# Shaping a helical minibinder against a thioesterase sheet

A phenylalanine sits on a β-sheet of our target, an HGG motif-containing thioesterase from Halobacteriales, its oily ring set among acidic side chains. We follow a 78-residue minibinder as substitutions change how it meets this surface. All structures and binding outcomes here are computed rather than measured.

Target sequence: MDPVELFNEMPFTRLLGIELTAAEDGHAEGRLHVTDDHTTNPETGVVHGGATFALADSVGDAAVVSLAGELVPTIDMRIDYLAPATTDVYAVADVLRDGGSLAVTEVELFDDSETHVATAHGVYKTDGASEANVWQGDAQTSGSESR

Starting binder: SELDRRIKEVNEMYERVRARAEKDPSLADLYEDFFRFSKAFNKYYENYKKGKKITEDIQGLFSRLFDKFMGRAREELQ

Structure prediction before any mutation:
């Protein structure tokens, strides 16, 4: 399973204009292709923090998936916004810890003007990956996951 | 490699900025911004050394970040 293809074929990723560009060995990279629909004000071009958050979660998730081998749910995501973004945004994610039940990521986000836009940390649930996975559409297990 | 040289320059400049900022409060913004840059650059270098797949877009981004922050530090430490 190729995490880049998995995420790039996902409807939500396409909806938001997010592109995963690398996802291997607990490292992932992605880009938000900014349009006026992402901005708080198209005249200033400042990217809405929600779009930045979605990029961070997607790329962090992809980094974990590159180790886990299947799509995993986000448990928690924290983002610290450092500066406004005014161009496309790039994200670089790395898995910091994989404890078998949870994986922790760090994501750094920059725009094309070399602005450090944000730093984020995510926690993803990785236990139960060998059981049915409703996040990838495995219908065999719907209703039996309660952990 | 060129990145081996750059990481050494970044770490040396970080120590210079930190030492000067301890004595000069007007350098506090430079210190904070350079600290964040140096942390990100060190992570980028670690990924390079581990053989992680790093795209040309990200390699270009960090090359431009290097030029920006090293130049800013040299100018402000004059």

That phenylalanine is target Phe110. In the starting model, binder helix 3 covers it with Leu61, Phe62 and Leu65, while helix 2 and the connecting loop reach mostly polar residues nearby. Each variant is built from the current lead, the best design so far, and compared with it. Substitutions are always in the binder.

## 1. T55S, L65M, F66Y

The T55S, L65M and F66Y variant's affinity is estimated to be lower than that of the starting design, which remains the lead. In the binder loop, Ser55 lacks threonine's methyl group. It keeps a side-chain hydrogen bond to target Glu29, but loses the backbone bond there and the contact with target Thr21. On binder helix 3, Met65 packs as leucine does, Tyr66 finds no lasting partner, and Lys68 loses its bond to the target backbone.

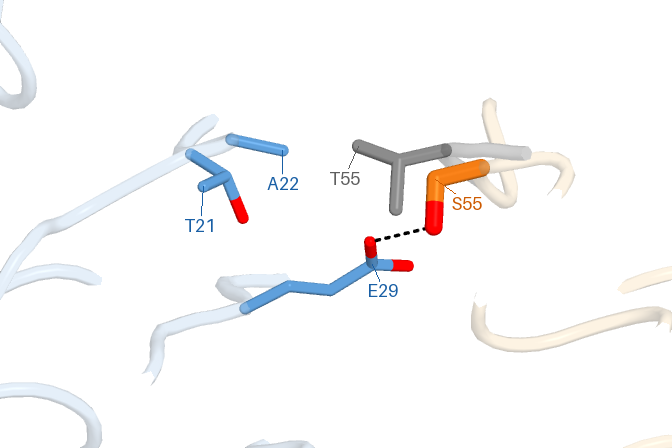
T55S near target Thr21, Ala22 and Glu29, with the old side chain in gray, the new one in orange and target residues in blue. In every panel, a dashed line is a polar contact in that particular model; only those that persist from model to model count as bonds in the text.

## 2. A28D, A40V, E56P

One would expect the A28D, A40V and E56P variant to bind more tightly than the current lead. On binder helix 2, Ala40 only grazes target Phe110, whereas the larger valine rests against both that ring and target Glu108. The salt bridge to target Glu106 passes from binder Lys39 to Lys43.

Binder Asp28 and Pro56 make no stable target contact, although proline often suits the start of a helix, here helix 3. Better packing is a plausible cause, but no substitution is isolated. All three are carried forward.

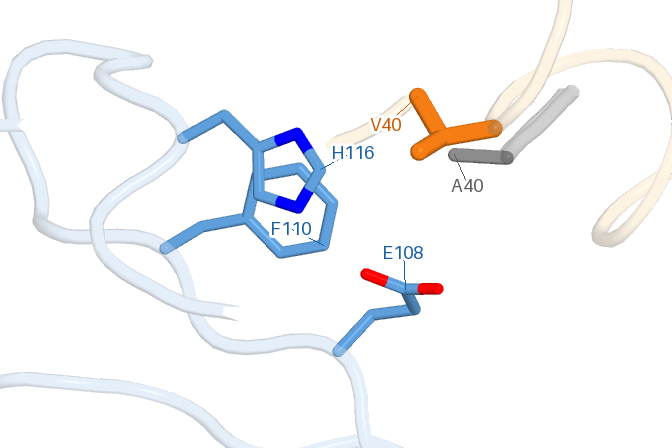
A40V beside target Glu108, Phe110 and His116.

## 3. N47G, K52S

With N47G and K52S, predicted affinity is sharply down, and no reliable bound arrangement emerges. In the lead, Asn47 on helix 2 hydrogen-bonds to target Asp94, while loop residue Lys52 lies against target His27 and bonds to the backbone of target Asp25. Glycine has no side chain to offer, and serine is probably too short to replace lysine.

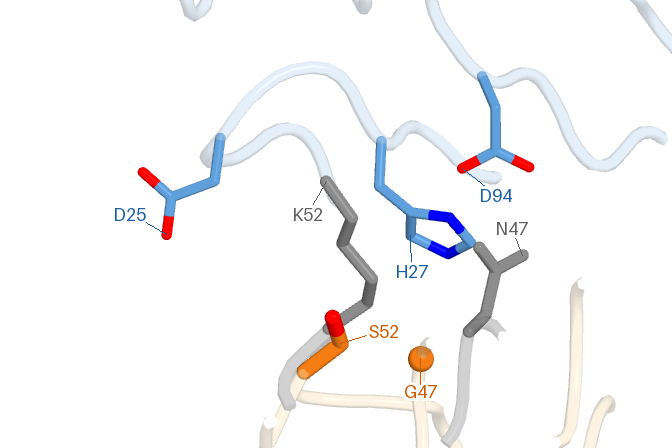
K52S and N47G with target Asp25, His27 and Asp94.

## 4. T55S, L65M

The T55S and L65M variant is estimated to have lower affinity than the current lead. This time binder Ser55 keeps both backbone and side-chain bonding to target Glu29, yet again loses target Thr21. Binder Met65 retains leucine's partners. The missing methyl group may matter, as may methionine's greater flexibility, but the pair cannot be separated.

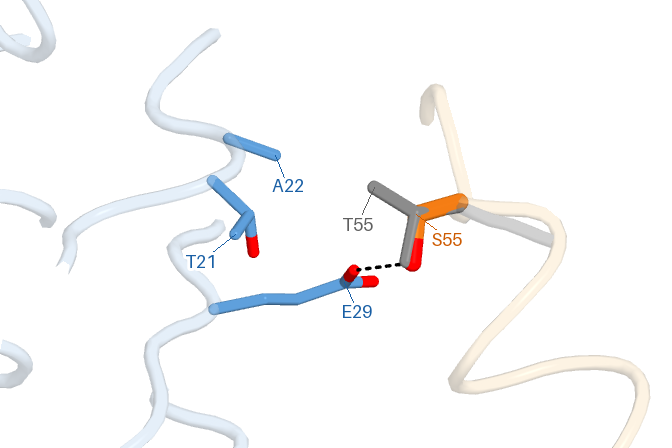
T55S beside target Thr21, Ala22 and Glu29.

## 5. R64H

One would expect R64H to bind far more weakly than the current lead, and the binder can no longer be placed with confidence. Arg64, on binder helix 3, lies along target Glu114 and forms a salt bridge with it. Histidine is shorter and mostly uncharged at neutral pH, so it probably serves this acidic target loop poorly.

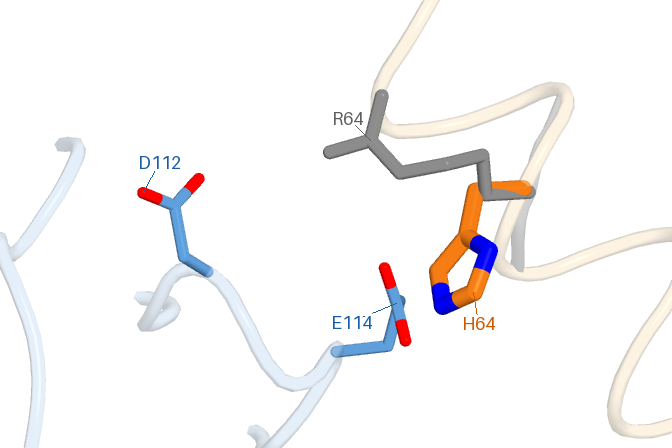
R64H laid onto the lead's pose, near target Asp112 and Glu114.

## 6. K43V, T55R

For K43V with T55R, the affinity prediction falls steeply, leaving no trustworthy model of the complex. In the lead, Lys43 on helix 2 forms salt bridges with target Glu106 and Glu108, which valine cannot do. Arginine at binder position 55 has a suitable charge for target Glu29 but may be too long for threonine's place. Either change could be responsible.

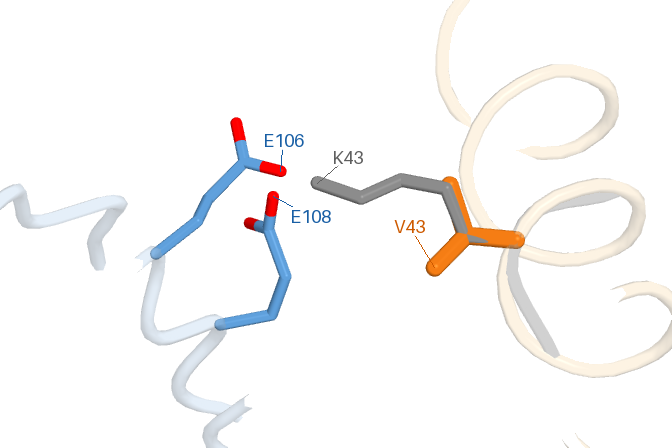
K43V laid onto the lead's pose, with target Glu106 and Glu108.

## 7. K43N, I58F, L65F

The K43N, I58F and L65F variant's affinity is estimated to be far below the current lead's. Its placement is uncertain, so we reason from the lead. There, Ile58 on helix 3 nestles against target Glu29, Tyr90 and Val92, and binder Leu65 meets target Phe110 and Glu114. Rigid aromatic rings may crowd these spots, while asparagine removes the charge at binder position 43.

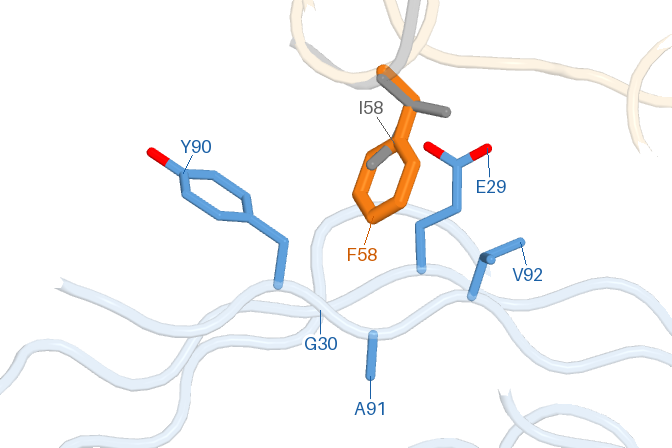
I58F among target Glu29, Tyr90 and Val92.

## 8. N47H, T55S, K68R

We would expect N47H, T55S and K68R together to bind much more weakly than the current lead. No dependable complex is predicted. Histidine may not reproduce the bond from binder Asn47 to target Asp94, and serine again trims binder Thr55. Binder Lys68 only brushes target Ser113 and Glu114 in the lead, so its contacts offer little explanation.

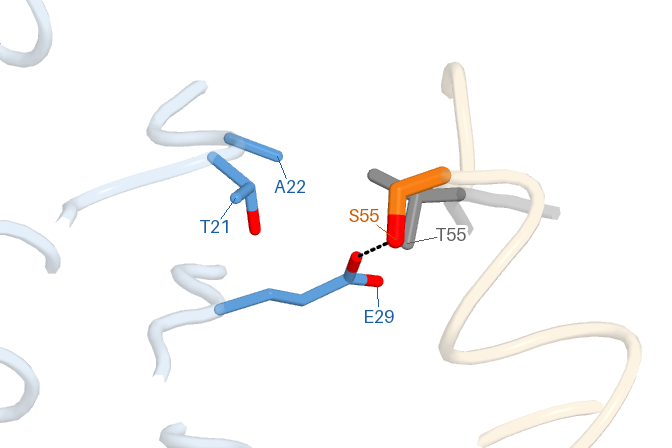
T55S with target Thr21, Ala22 and Glu29.

## 9. R36K, N47S, K52L

With R36K, N47S and K52L, predicted affinity drops a long way, and the binding geometry is unresolved. In the lead, Arg36 on helix 2 leans on target His116, and lysine keeps its charge but lacks its flat guanidinium group. Binder Ser47 may fall short of target Asp94, and the side chain of binder Leu52 cannot hydrogen-bond to target Asp25.

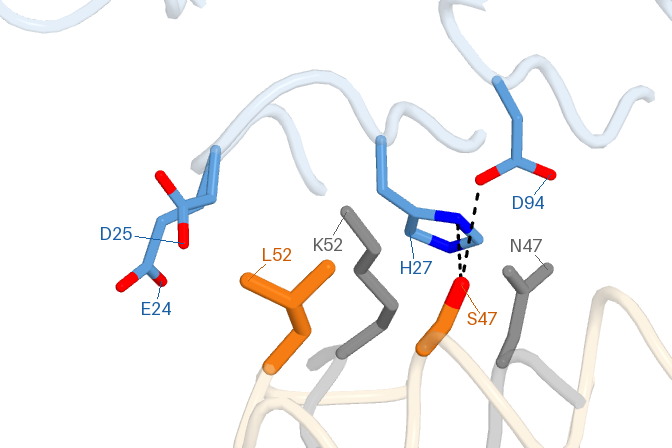
K52L and N47S near target Glu24, Asp25, His27 and Asp94.

## 10. R64Y

The R64Y variant's affinity is estimated to be much lower than that of the current lead. As with histidine, the model finds no convincing placement. Tyrosine is large and can hydrogen-bond, but cannot form the salt bridge to target Glu114. We infer that binder position 64 suits a flexible, positive side chain better than a ring.

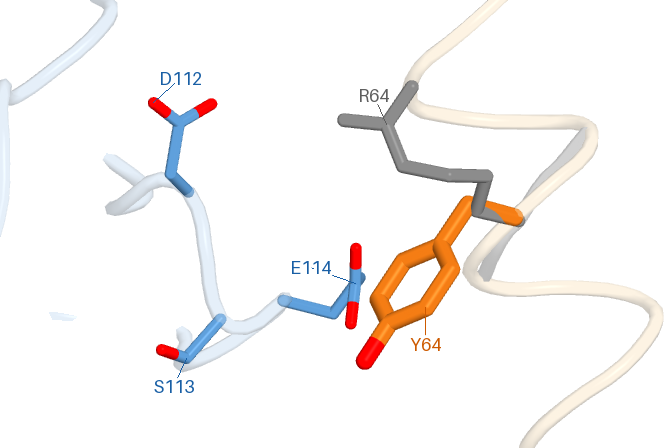
R64Y laid onto the lead's pose, beside target Asp112, Ser113 and Glu114.

## 11. L65R

One would expect L65R to bind more tightly than the current lead. On binder helix 3, arginine preserves leucine's packing against target Phe110 and Glu114 and adds a hydrogen bond to the Glu114 backbone. Its hydrocarbon stem and charged tip seem well matched to this border between an aromatic ring and an acidic loop. Made alone, the substitution earns the credit and joins the lead.

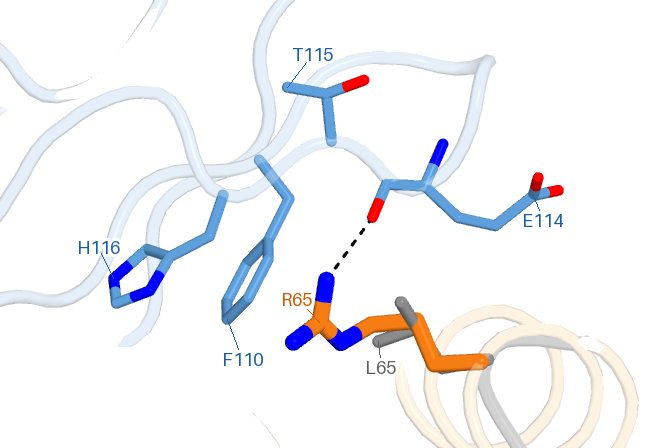
L65R with target Phe110, Glu114, Thr115 and His116.

## 12. S63G

For S63G, predicted affinity is about level with the current lead's. Neither serine nor glycine at this helix 3 position has a persistent target contact. Glycine tends to destabilize helices, but no clear cost appears here. The lead keeps Ser63.

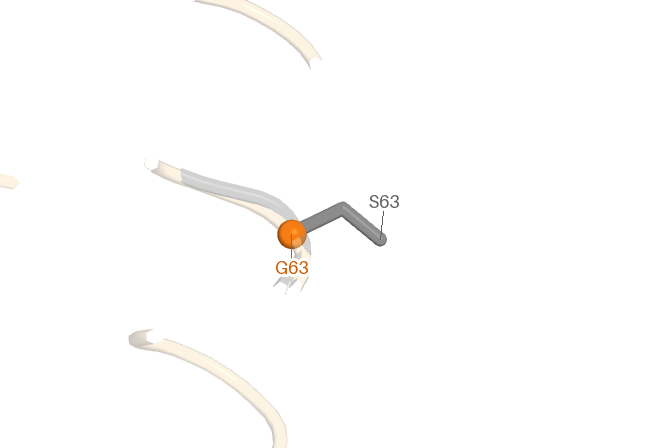
S63G, with no target residue close enough to be drawn.

## 13. K53N

The K53N variant's affinity is estimated to be close to that of the current lead. At this binder loop position, lysine and asparagine both merely skim target Ala22, Glu24, His27 and Glu29, which may explain why the charge is dispensable. Binder Arg36 picks up target Leu82 without evident benefit, and the lead keeps Lys53.

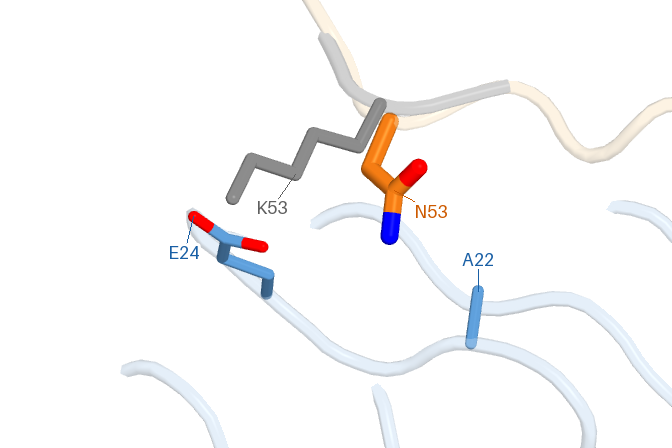
K53N near target Ala22 and Glu24.

## 14. R36Y, L61V, F62Q

One would expect the R36Y, L61V and F62Q variant to bind far more weakly than the current lead. Binder Tyr36 loses arginine's contact with target His116. On helix 3, Val61 still meets target Phe110 but trades target Glu114 for Tyr90, while the polar Gln62 scarcely reaches the Phe110 ring. Binder Arg64 also loses its salt bridge, and binder Ile58 leaves target Tyr90. Gains elsewhere, including a salt bridge from binder Asp57 to target Arg31, apparently do not compensate.

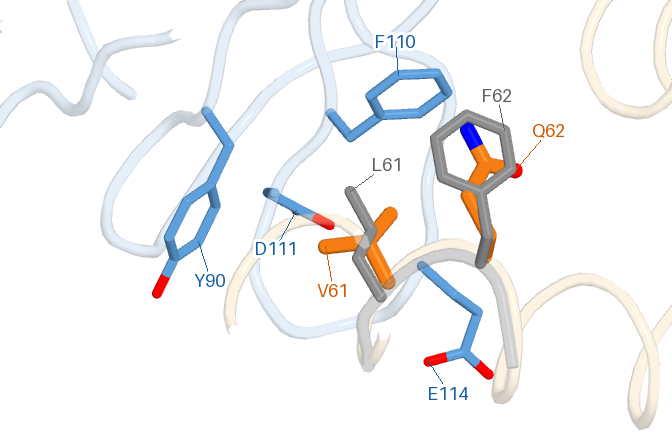
L61V and F62Q with target Tyr90, Phe110, Asp111 and Glu114.

## 15. K43Q, L61M, R64N

With K43Q, L61M and R64N, predicted affinity is down. Binder Gln43 and Asn64 hydrogen-bond to target Glu106 and Glu114 respectively, but the salt bridges are gone. Binder Met61 keeps leucine's partners, while binder Thr55, Ile58 and Phe62 each lose packing. Neutral amides seem to be incomplete replacements for charge, though the looser packing may also contribute.

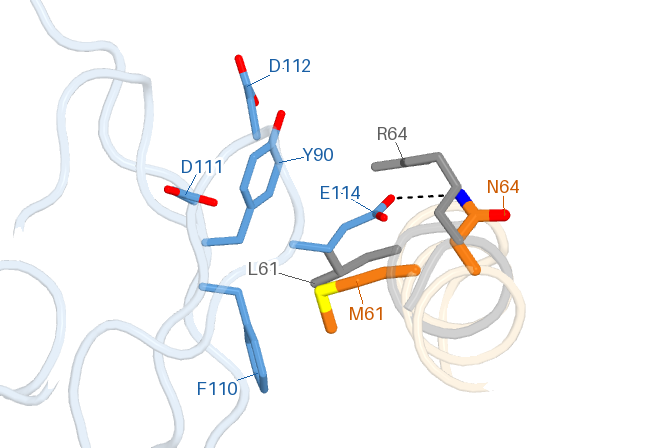
L61M and R64N near target Tyr90, Phe110, Asp112 and Glu114.

## 16. V40A, R65I, E76L

The V40A, R65I and E76L variant is estimated to have lower affinity than the current lead. Binder Ala40 and Ile65 still touch target Phe110, but isoleucine cannot make arginine's bond to the backbone of target Glu114. Among other shifts, binder Lys43 loses its bridge to target Glu106. Leu76, late in helix 3, has no regular target partner. The lost polar contacts are a plausible cause.

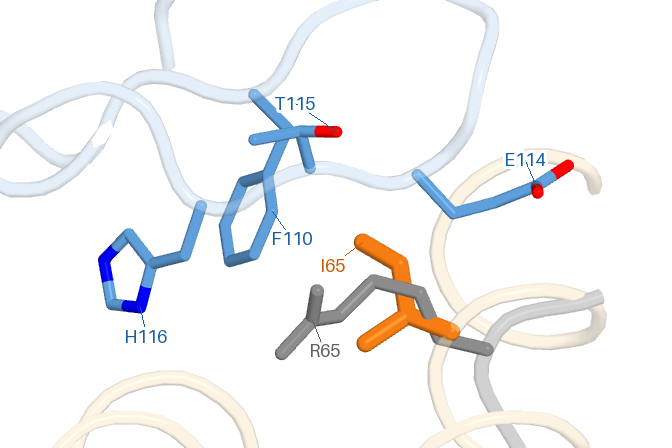
R65I beside target Phe110, Glu114, Thr115 and His116.

## 17. F35K, K39R

We would expect F35K with K39R to bind more tightly than the current lead, and both are carried forward. Neither helix 2 position holds a target contact before or after, although binder Asn47 gains a hydrogen bond to target His27. Direct contacts therefore explain little. The added positive charge may attract the acidic target from a distance.

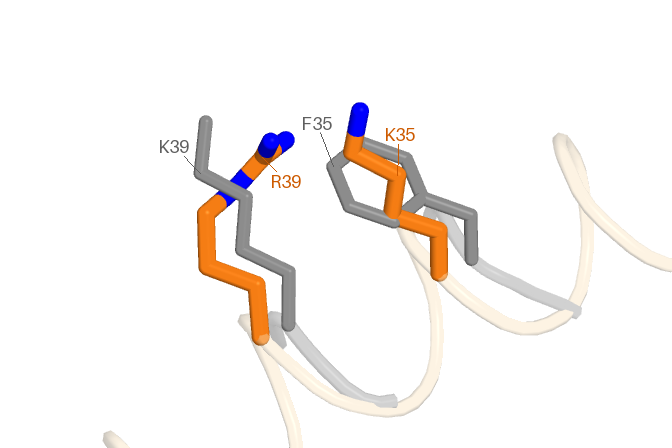
K39R and F35K, with no target residue near enough to be drawn.

## 18. K52R, K53V, R65I

For K52R, K53V and R65I, predicted affinity is far below the current lead's. Binder Arg52 adds salt bridges to target Asp25 and Asp94. However, binder Val53 loses the packing on target Ala22 and the backbone bond to target His27 that Lys53 makes in this lead, and binder Ile65 again forfeits the bond to target Glu114. New salt bridges do not guarantee a better prediction when other contacts are given up.

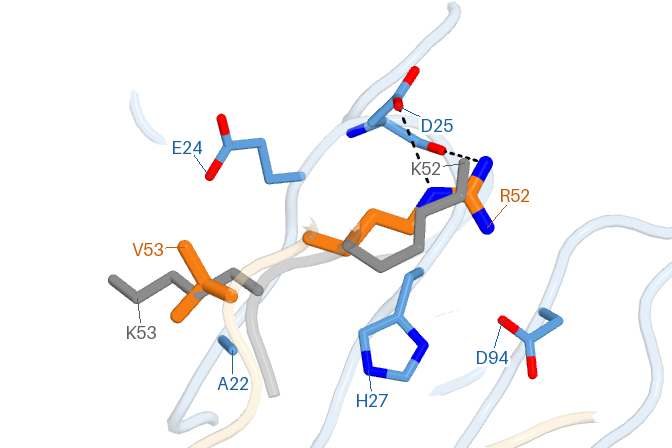
K52R and K53V with target Ala22, Glu24, Asp25, His27 and Asp94.

## The resulting design

The best design overall is variant 17, carrying A28D, F35K, K39R, A40V, E56P and L65R. It is predicted to bind far better than the start, with a confidently modelled interface.

Final binder: SELDRRIKEVNEMYERVRARAEKDPSLDDLYEDFKRFSRVFNKYYENYKKGKKITPDIQGLFSRRFDKFMGRAREELQ

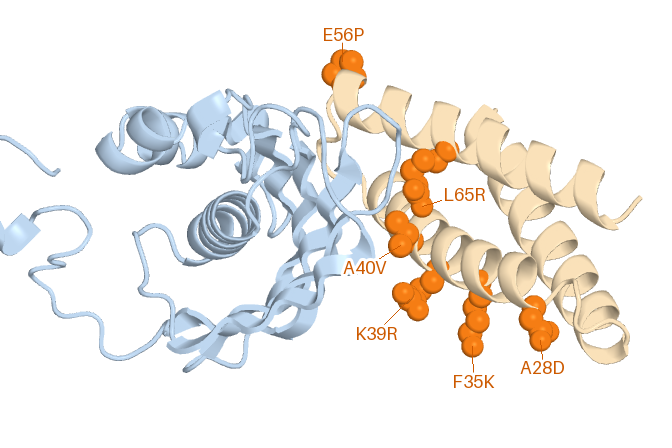
The final complex, with the target in pale blue, the binder in pale orange and side chains that differ from the start as orange spheres.

## What this target wants

The predictions favor hydrophobic cover for target Phe110, supplied by binder Val40, Leu61 and Phe62, with binder Ile58 against target Tyr90 and Val92. Around this patch they favor long, positive side chains on the binder: Lys43 for target Glu106 and Glu108, Arg64 for the side chain of target Glu114, Arg65 for its backbone, and Arg36 against target His116. Binder Asn47, Lys52 and Thr55 provide hydrogen bonds across the rest of the site.

The clearest thing to avoid is histidine or tyrosine at binder position 64. The predictions also disfavor removing the charge at 43, shortening 47, 52 or 55, enlarging 58 and making 62 polar, although these lessons come from combined substitutions and are less certain.